Engineer: The target is a TusA family sulfurtransferase from Natrialbaceae: MTDARNPDVTIDSRDASCPGPLIDLIGKVKGLDAGTVVELQPTERNSTTDVPEWLEEAGYDLVDIEERNEYWSIYLEVN

The starting antibody Fv is: VH: DVQLQESGPSLVKPSQTLSLTCSVTGDSIFSDFWSWIRKFPGNRLEYMGYVFAGGRHDYNPSLKSRISITRDTSKNQYYLDLNSVTTEDTATYYCANPADFYWGQGTLVTVSA VL: DIVLTQSPATLSVTPGNSVSLSCRASQSVSNYLHWYQQKSHESPRLLIKAATERASGIPSRFSGSGSGTDFTLSINSVETEDFGMYFCQQLFSFNLTFGGGTKLEIK

The two are predicted to dock like this:
């Protein structure tokens, strides 16, 4: 299986705004096997709080949040 | 399998509040997006808004203070309240889950004196 | 709001022929564009998600292409069951908007 820092799935949500990126994430994770690492790439700062809050509520694991040059990489693991 | 079912009156008088219920079976409404969408005569679709976790919501600006979308997770239902309706609110109303693309069967609501 | 313009408004076709339906966005929506089919007295049915990804159970004669502002739904060898309304929807920016639709009808 892949390293937690090497995502299995990347969702490019750059320049999109709420609710689109989170809708896309929710729809995709439901079809993924436990242990799959997903990277979401939002450009809105609010996503760095909204996505982790949703992950906790839904019971998924937040792996990491990395600030990139013009976006964030939010890594989560499907459990 | 997830099913969405709209319920409520089929006839509402002008100036009254249109109130609809979406009953969801096969999955919990917790931690997801739940939407209302309507189709006017002439086949124009309009996204009305959604409710999300914690009761968070966003609404179509054209509906502004007339609309409220709320949920009751204990009943696994969510609701549409549209105030001060006019004949131009006559439409088929759908509840929908955008993340998994589930739609209810739709309910026609006619606003008429 | 992002305006989605669908053309043509009505498309008359003989079964067996192929058609293309256009959806043009007033600004880029990246690949955040979905295509739906709606037949009379039915709920919308997802055909294509994310501009190009055929939804589960959708026949291979349906395909989507495009990104940014110009999108096309193609139907190869139209069948009688394909007649009805077709809508595009963007999820790039709230308010989530739909195109005006294309009616596919028998010639």
């Amino acid at each position: 299986m892949t390293d937690a820092r090497n995502p299995d799935v990347t969702i490019d949500s750059r320049d999109a705004s709420c609710p689109g990126p989170l809708i896309d994430l929710i729809g995709k994770v439901k079809g993924l096997d436990a242990g799959t690492v997903v990277e979401l790439q939002p450009t809105e700062r609010n996503s760095t709080t909204d996505v982790p809050e949703w992950l906790e509520e839904a019971g998924y694991d937040l792996v990491d949040i990395e600030e990139r040059n013009e976006y964030w990489s939010i890594y989560l693991e499907v459990n | 399998d997830v099913q969405l079912q709209e319920s409520g009156p089929s006839l509402v008088k002008p100036s009254q509040t249109l109130s609809l219920t979406c009953s969801v079976t096969g999955d919990s409404i917790f931690s997801d997006f739940w939407s209302w969408i309507r189709k006017f005569p002439g086949n124009r679709l309009e996204y009305m808004g959604y409710v999300f976790a914690g009761g968070r919501h966003d609404y179509n600006p054209s509906l502004k203070s007339r609309i409220s979308i709320t949920r009751d997770t204990s009943k696994n239902q969510y609701y549409l309240d549209l105030n001060s309706v006019t004949t131009e609110d006559t439409a088929t109303y759908y509840c929908a889950n955008p993340a998994d693309f589930y739609w209810g069967q739709g309910t026609l609501v006619t606003v008429s004196a | 709001d992002i305006v989605l313009t669908q053309s043509p408004a009505t498309l008359s076709v003989t079964p067996g022929n192929s058609v293309s339906l256009s959806c043009r966005a007033s600004q880029s929506v990246s690949n955040y564009l979905h295509w739906y089919q709606q037949k009379s007295h039915e709920s919308p049915r997802l055909l294509i998600k994310a501009a190009t990804e055929r939804a589960s159970g959708i026949p291979s004669r349906f395909s989507g292409s495009g990104s940014g502002t110009d999108f096309t739904l193609s139907i190869n060898s139209v069948e009688t069951e394909d007649f009805g309304m077709y809508f595009c929807q963007q999820l790039f920016s709230f308010n989530l908007t739909f195109g005006g639709g294309t009616k596919l009808e028998i010639k």

What does the site look like?

Analyst: All structures and outcomes here are computed, and none is measured. H: and L: mark the antibody's heavy and light chains, each numbered sequentially; unprefixed residues are the target's. A loop around Pro19 leads into a helix bearing Leu22, Ile23, Ile26 and Lys30. Another helix presents Trp54 beside the acidic Asp50, Glu53 and Glu57. The starting design is our first incumbent.

Engineer: Is H:S31I/H:D100N/L:F92N a gain or a loss for binding?

Analyst: A large predicted loss. H:Ile31 reaches Ala58 but lacks serine's hydrogen bond to Glu57. H:Asn100 gives up the salt bridge to Lys30, although H:Asp27 forms one. L:Asn92 hydrogen-bonds to the Ser17 backbone without phenylalanine's packing on Asp15 and Ala16. Packing on Pro19, Ile23 and Ile26 also thins, so no single replacement can be blamed.

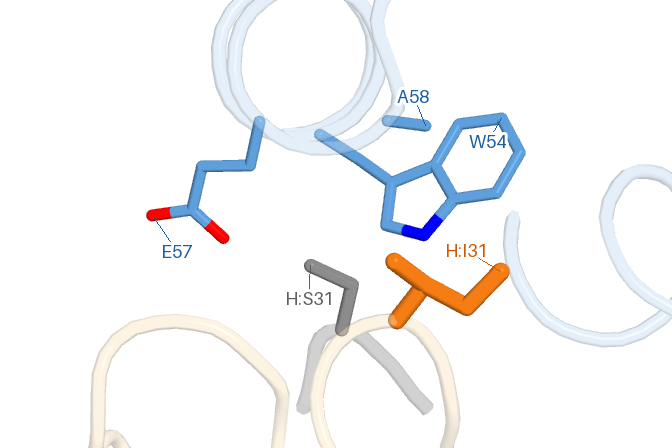
H:S31I near Trp54, Glu57 and Ala58, with the old side chain gray, the new one orange and target residues blue. Dashes in these pictures mark polar contacts in a single prediction; only those that persist from model to model count as bonds in the text.

Engineer: Is binding gained or reduced with H:A99L?

Analyst: Sharply reduced, in the prediction. H:Ala99, in CDR-H3, rests against Ile26, and with leucine no reliable pose emerges. The space probably fits only a small side chain.

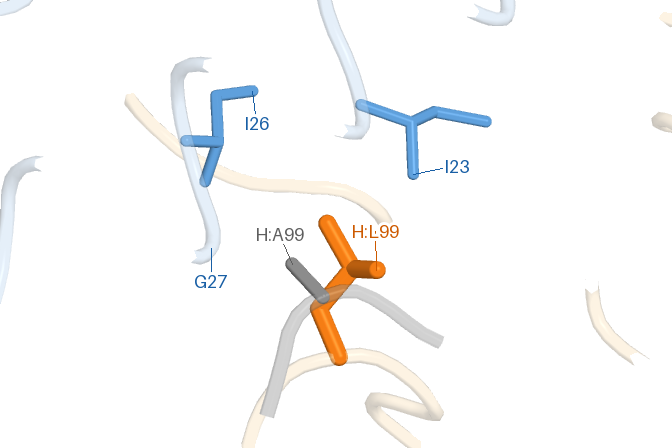
H:A99L beside Ile23, Ile26 and Gly27.

Engineer: Would H:S31Q/H:F33Y/H:R56P be a stronger or weaker candidate?

Analyst: Weaker, as modelled. H:Tyr33 keeps phenylalanine's hydrophobic contacts, but H:Gln31 only packs against Glu57, where serine made a hydrogen bond. Proline removes H:Arg56's salt bridges to Asp50 and Glu53, a plausible cost at this acidic patch.

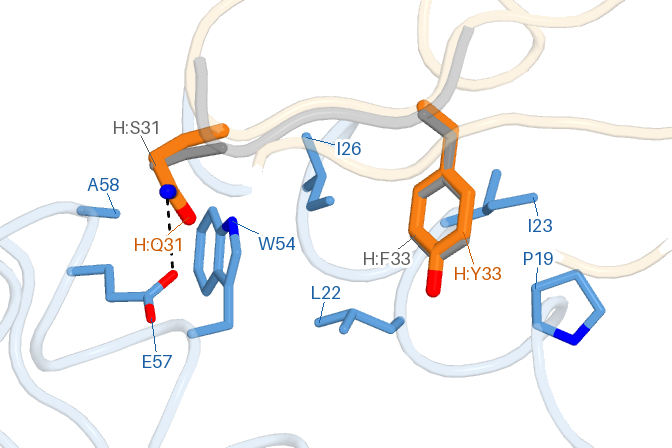
H:F33Y and H:S31Q with Pro19, Leu22, Ile23, Ile26, Trp54 and Glu57.

Engineer: Is L:L91F/L:F92L an upgrade?

Analyst: No, a predicted downgrade. L:Phe91 packs on Ile23, which leucine only grazed. L:Leu92 preserves the packing on Asp15 and Ala16 and the backbone hydrogen bond with Ser17. These contacts don't explain the decline.

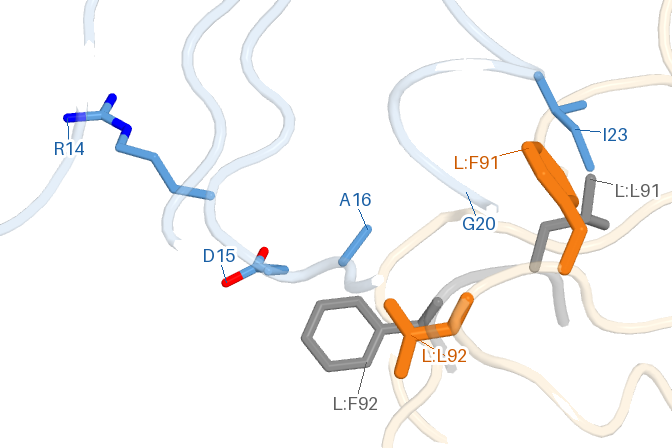
L:F92L and L:L91F near Asp15, Ala16, Gly20 and Ile23.

Engineer: What would you anticipate from H:Y50L/H:F52M/L:F94M?

Analyst: A predicted decline. H:Tyr50 and L:Phe94 lie against Pro19, while H:Phe52 covers Leu22, Ile26 and Trp54. Their replacements hardly reach the target. Flat rings probably cover proline and its hydrophobic surroundings better than these flexible chains.

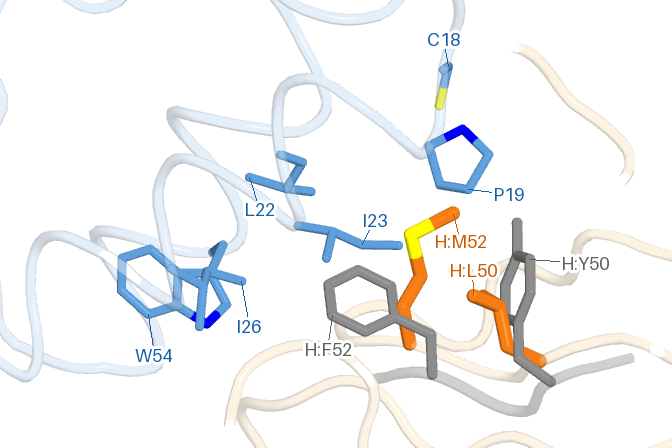
H:F52M and H:Y50L near Pro19, Leu22, Ile26 and Trp54.

Engineer: Is H:F52L alone a gain or a loss?

Analyst: A loss, the prediction says. Leucine holds on to Leu22 but loses Ile26 and Trp54. Spanning both helices seems to take a ring's reach.

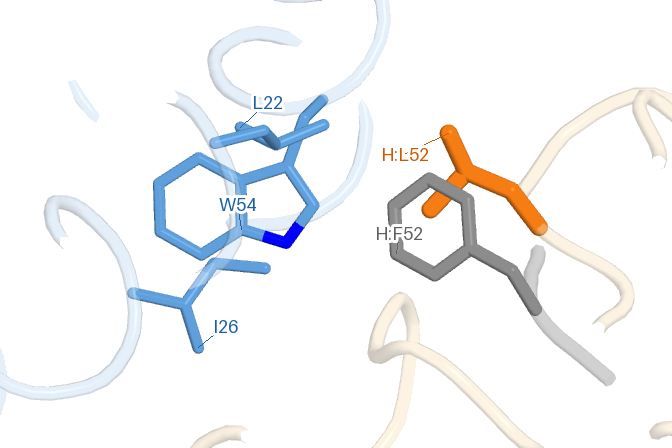
H:F52L with Leu22, Ile26 and Trp54.

Engineer: Is binding gained or reduced with H:S31H/H:R56H/H:A99I?

Analyst: Predicted binding is greatly reduced. There is no dependable pose to compare with the old contacts at Glu57, Asp50, Glu53 and Ile26. Crowding at H:99 is a suspect, given leucine's result, but the histidines could contribute.

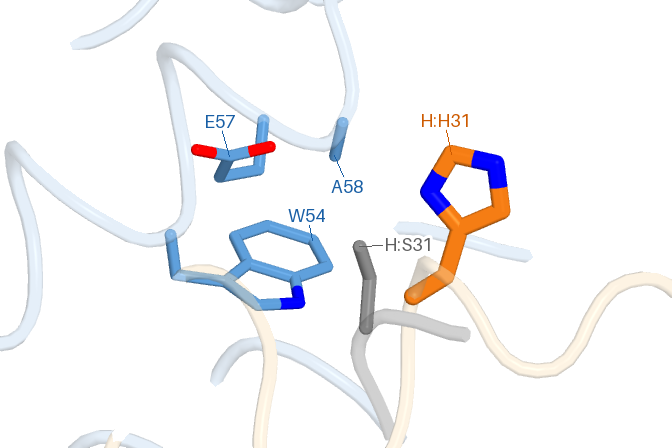
H:S31H near Trp54, Glu57 and Ala58.

Engineer: Does H:D27N/H:F33M make a stronger or weaker candidate?

Analyst: Neither; it is modelled as equivalent, so the incumbent stays. H:27 has no lasting contact either way. H:Met33 loses Ile26 but retains Pro19, Leu22 and Ile23, suggesting that a nonaromatic hydrophobe can serve here.

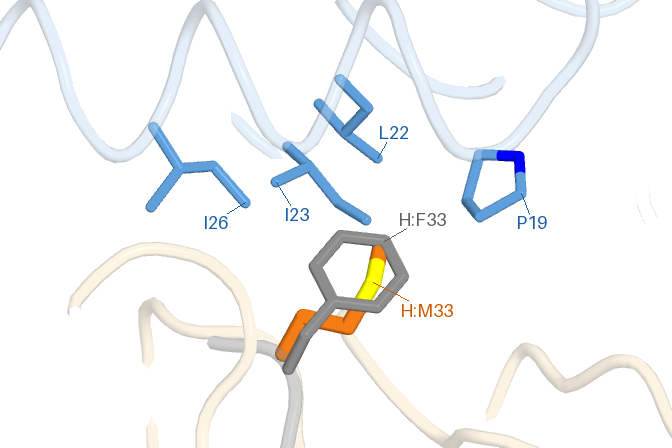
H:F33M with Pro19, Leu22, Ile23 and Ile26.

Engineer: Is H:A53I/H:D100T an upgrade?

Analyst: Yes, a predicted upgrade, and the new incumbent. Alanine at H:53, in CDR-H2, only brushed Glu57; isoleucine packs on it and on Trp54. H:Thr100 still lies against Lys30, without the salt bridge. The added hydrophobic cover may be what helps, though neither replacement is tested alone.

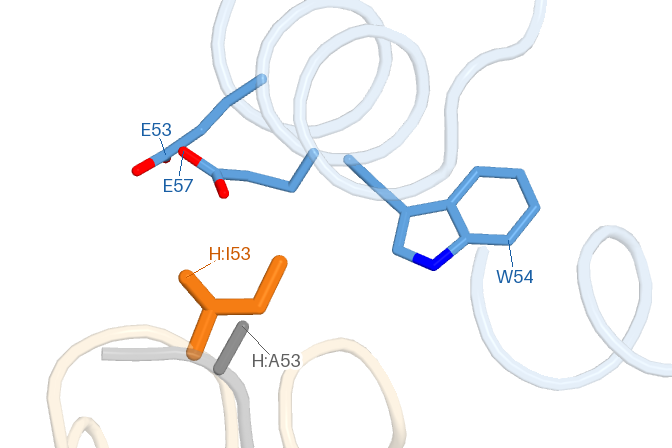
H:A53I beside Glu53, Trp54 and Glu57.

Engineer: What do you expect from H:F52Y/L:Y32I?

Analyst: A decline in predicted binding. H:Tyr52 keeps the packing on Leu22 and Trp54. However, L:Tyr32 spanned Ser13, Ala16, Gly20 and Asp24, and isoleucine merely skims Ala16. That lost reach is the likelier cause.

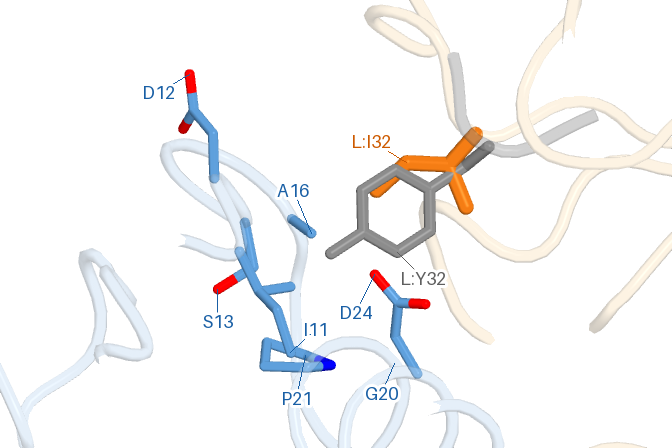
L:Y32I near Ser13, Ala16, Gly20 and Asp24.

Engineer: Is H:A99I by itself a gain or a loss?

Analyst: A large computed loss. Alanine now nestles against Ile23 and Ile26, and isoleucine, like leucine, leaves no trustworthy pose. Both are hydrophobic, so size is the probable problem.

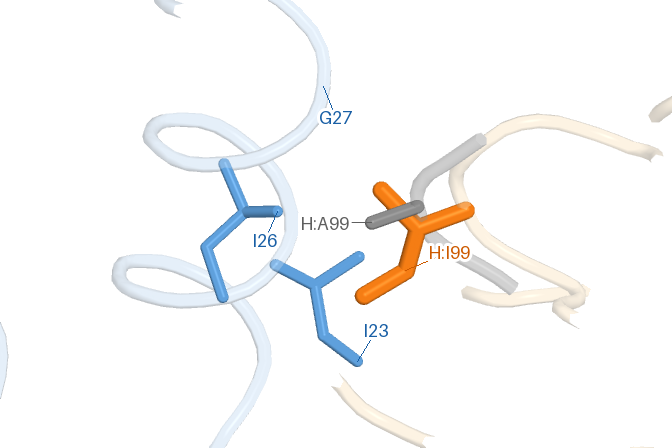
H:A99I beside Ile23, Ile26 and Gly27.

Engineer: Is binding gained or reduced with H:Y50R/L:L96W?

Analyst: Heavily reduced, as modelled. H:Arg50 still meets Pro19, and L:Trp96 packs on Pro19 and Ile23, where leucine made little contact. But L:Phe94 leaves Pro19 and H:Phe52 leaves Leu22. Extra bulk, or a charge in this nonpolar area, may disturb the neighbouring rings.

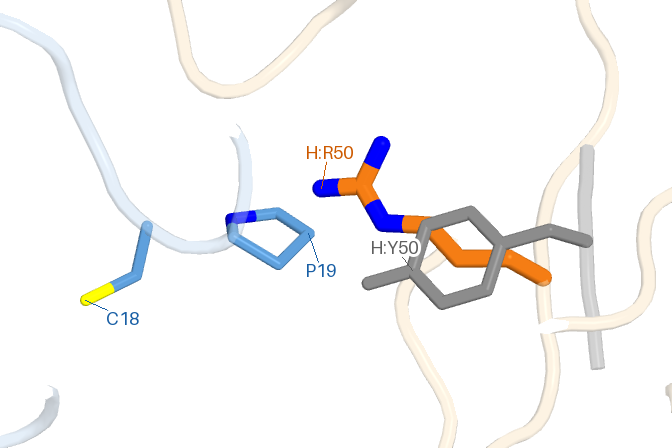
H:Y50R beside Cys18 and Pro19.

Engineer: Would H:D32S/L:Y32R/L:F94L be stronger or weaker?

Analyst: Neither; it is predicted to be equivalent and is not kept. L:Arg32 trades tyrosine's broad packing for salt bridges to Asp15 and Asp24, and L:Leu94 stays on Pro19. Meanwhile H:Ser32 gives up the salt bridge to Lys30, and H:Arg56 loses Glu53. The changes may cancel.

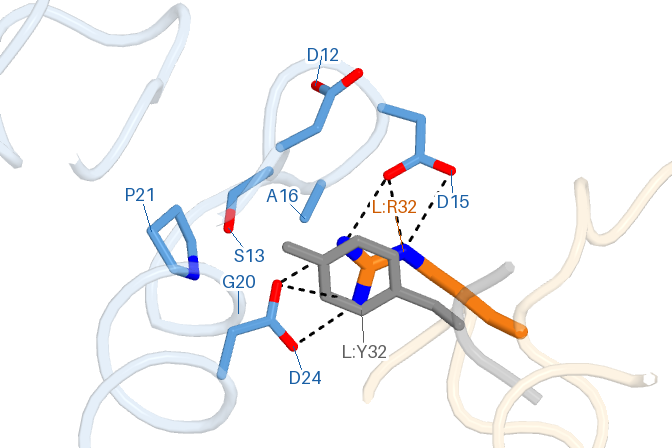
L:Y32R near Ser13, Asp15, Ala16, Gly20 and Asp24.

Engineer: Is H:G54K an upgrade?

Analyst: Yes, the prediction makes it an upgrade, and it becomes the incumbent. Glycine had no stable contact, whereas lysine lies along Glu53 and forms salt bridges with Glu53 and Glu57. As the only replacement it earns the credit, probably by complementing the helix's negative charge.

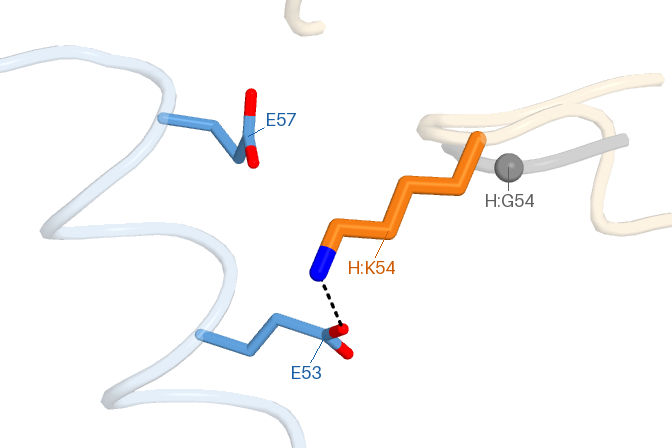
H:G54K with Glu53 and Glu57.

Engineer: What would you anticipate from H:S31T?

Analyst: Essentially no predicted change, so it is not adopted. Threonine keeps the backbone hydrogen bond to Trp54 and the packing on Ala58. It adds packing on Glu57 as H:Ile53 loses it, perhaps an even exchange.

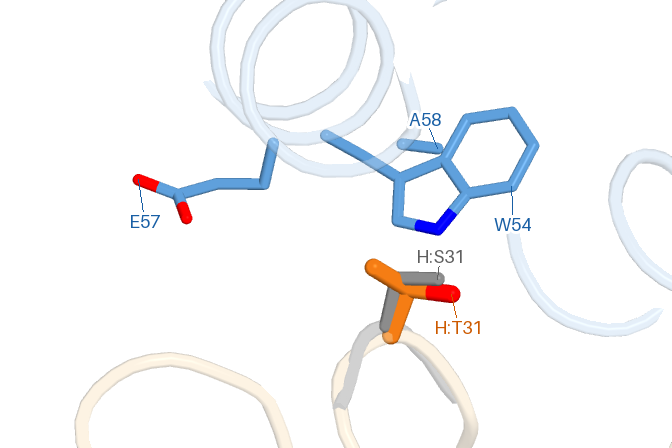
H:S31T near Trp54, Glu57 and Ala58.

Engineer: Is H:F30Y/H:S31T/L:L91N a gain or a loss?

Analyst: A predicted gain, and all three replacements enter the incumbent. H:Tyr30 hydrogen-bonds to Glu57, where phenylalanine only packed, and L:Tyr32 gains a hydrogen bond to Asp24. L:Asn91, like leucine, scarcely touches Gly20 and Ile23. H:Thr31 repeats contacts that were neutral alone, so the new hydroxyl is an attractive explanation, but an indirect effect of L:Asn91 remains possible.

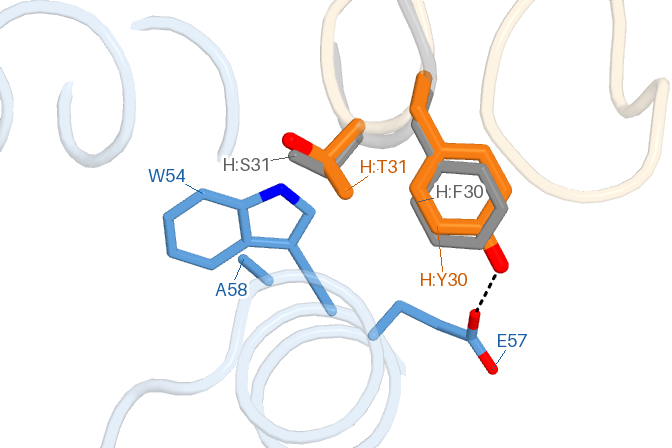
H:S31T and H:F30Y near Trp54, Glu57 and Ala58.

Engineer: Is binding gained or reduced with L:N31K/L:F92Y?

Analyst: Greatly reduced, by prediction. L:Lys31 reaches the Asp12 backbone, where asparagine had no regular partner. L:Tyr92 keeps phenylalanine's contacts and adds hydrogen bonds, including one to the Asp15 backbone. L:Phe94 slips off Pro19, but the contacts hardly explain so large a drop.

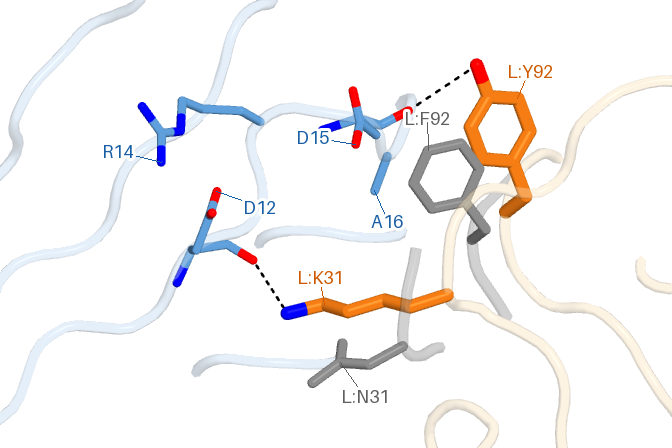
L:F92Y and L:N31K near Asp12, Arg14, Asp15 and Ala16.

Engineer: Is H:P98L/L:F92Y a stronger or weaker candidate?

Analyst: Weaker, in the model. H:Pro98 packed on Ile23, which leucine barely reaches; proline may also hold CDR-H3 in shape. L:Tyr92 again bonds to the Asp15 backbone. Both designs containing it decline, though neither isolates it.

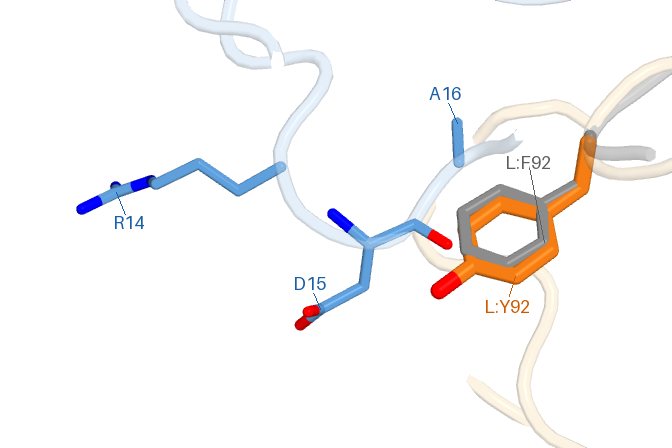
L:F92Y beside Arg14, Asp15 and Ala16.

Engineer: Which design is best overall?

Analyst: The one carrying H:F30Y/H:S31T/H:A53I/H:G54K/H:D100T/L:L91N. It is predicted to bind far better than the start, with a confidently modelled interface. Its sequence is: VH: DVQLQESGPSLVKPSQTLSLTCSVTGDSIYTDFWSWIRKFPGNRLEYMGYVFIKGRHDYNPSLKSRISITRDTSKNQYYLDLNSVTTEDTATYYCANPATFYWGQGTLVTVSA VL: DIVLTQSPATLSVTPGNSVSLSCRASQSVSNYLHWYQQKSHESPRLLIKAATERASGIPSRFSGSGSGTDFTLSINSVETEDFGMYFCQQNFSFNLTFGGGTKLEIK

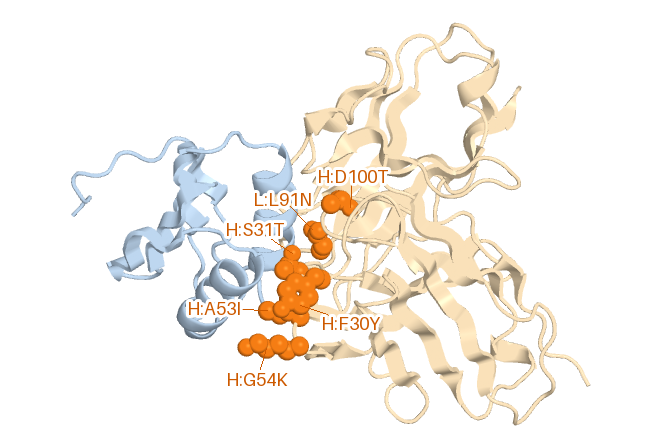
The final complex, with the target pale blue, the binder pale orange and side chains that differ from the start as orange spheres.

Engineer: What does this target want from a binder?

Analyst: The predictions favor hydrophobic cover over Pro19, Leu22, Ile23, Ile26 and Trp54. That means rings at H:50 and H:52, proline at H:98 and alanine at H:99. H:33 and L:94 also need to supply nonpolar packing, though methionine and leucine, respectively, appear tolerable.

Along the acidic helix, they favor positive charge from H:Lys54 and H:Arg56, with H:Ile53 on Trp54, H:Tyr30 bonding to Glu57, and serine or threonine at H:31. Lys30 pairs with H:Asp27 and H:Asp32, and needs no acid at H:100. On the light chain, they favor L:Phe92 against Asp15 and Ala16, and a side chain at L:32 long enough to reach Asp24, such as tyrosine or possibly arginine.

They argue most clearly against enlarging H:99 or shrinking H:52, and suggest avoiding extra bulk or charge around Pro19. Added hydrogen bonds do not guarantee better predicted binding, especially when the central packing loosens.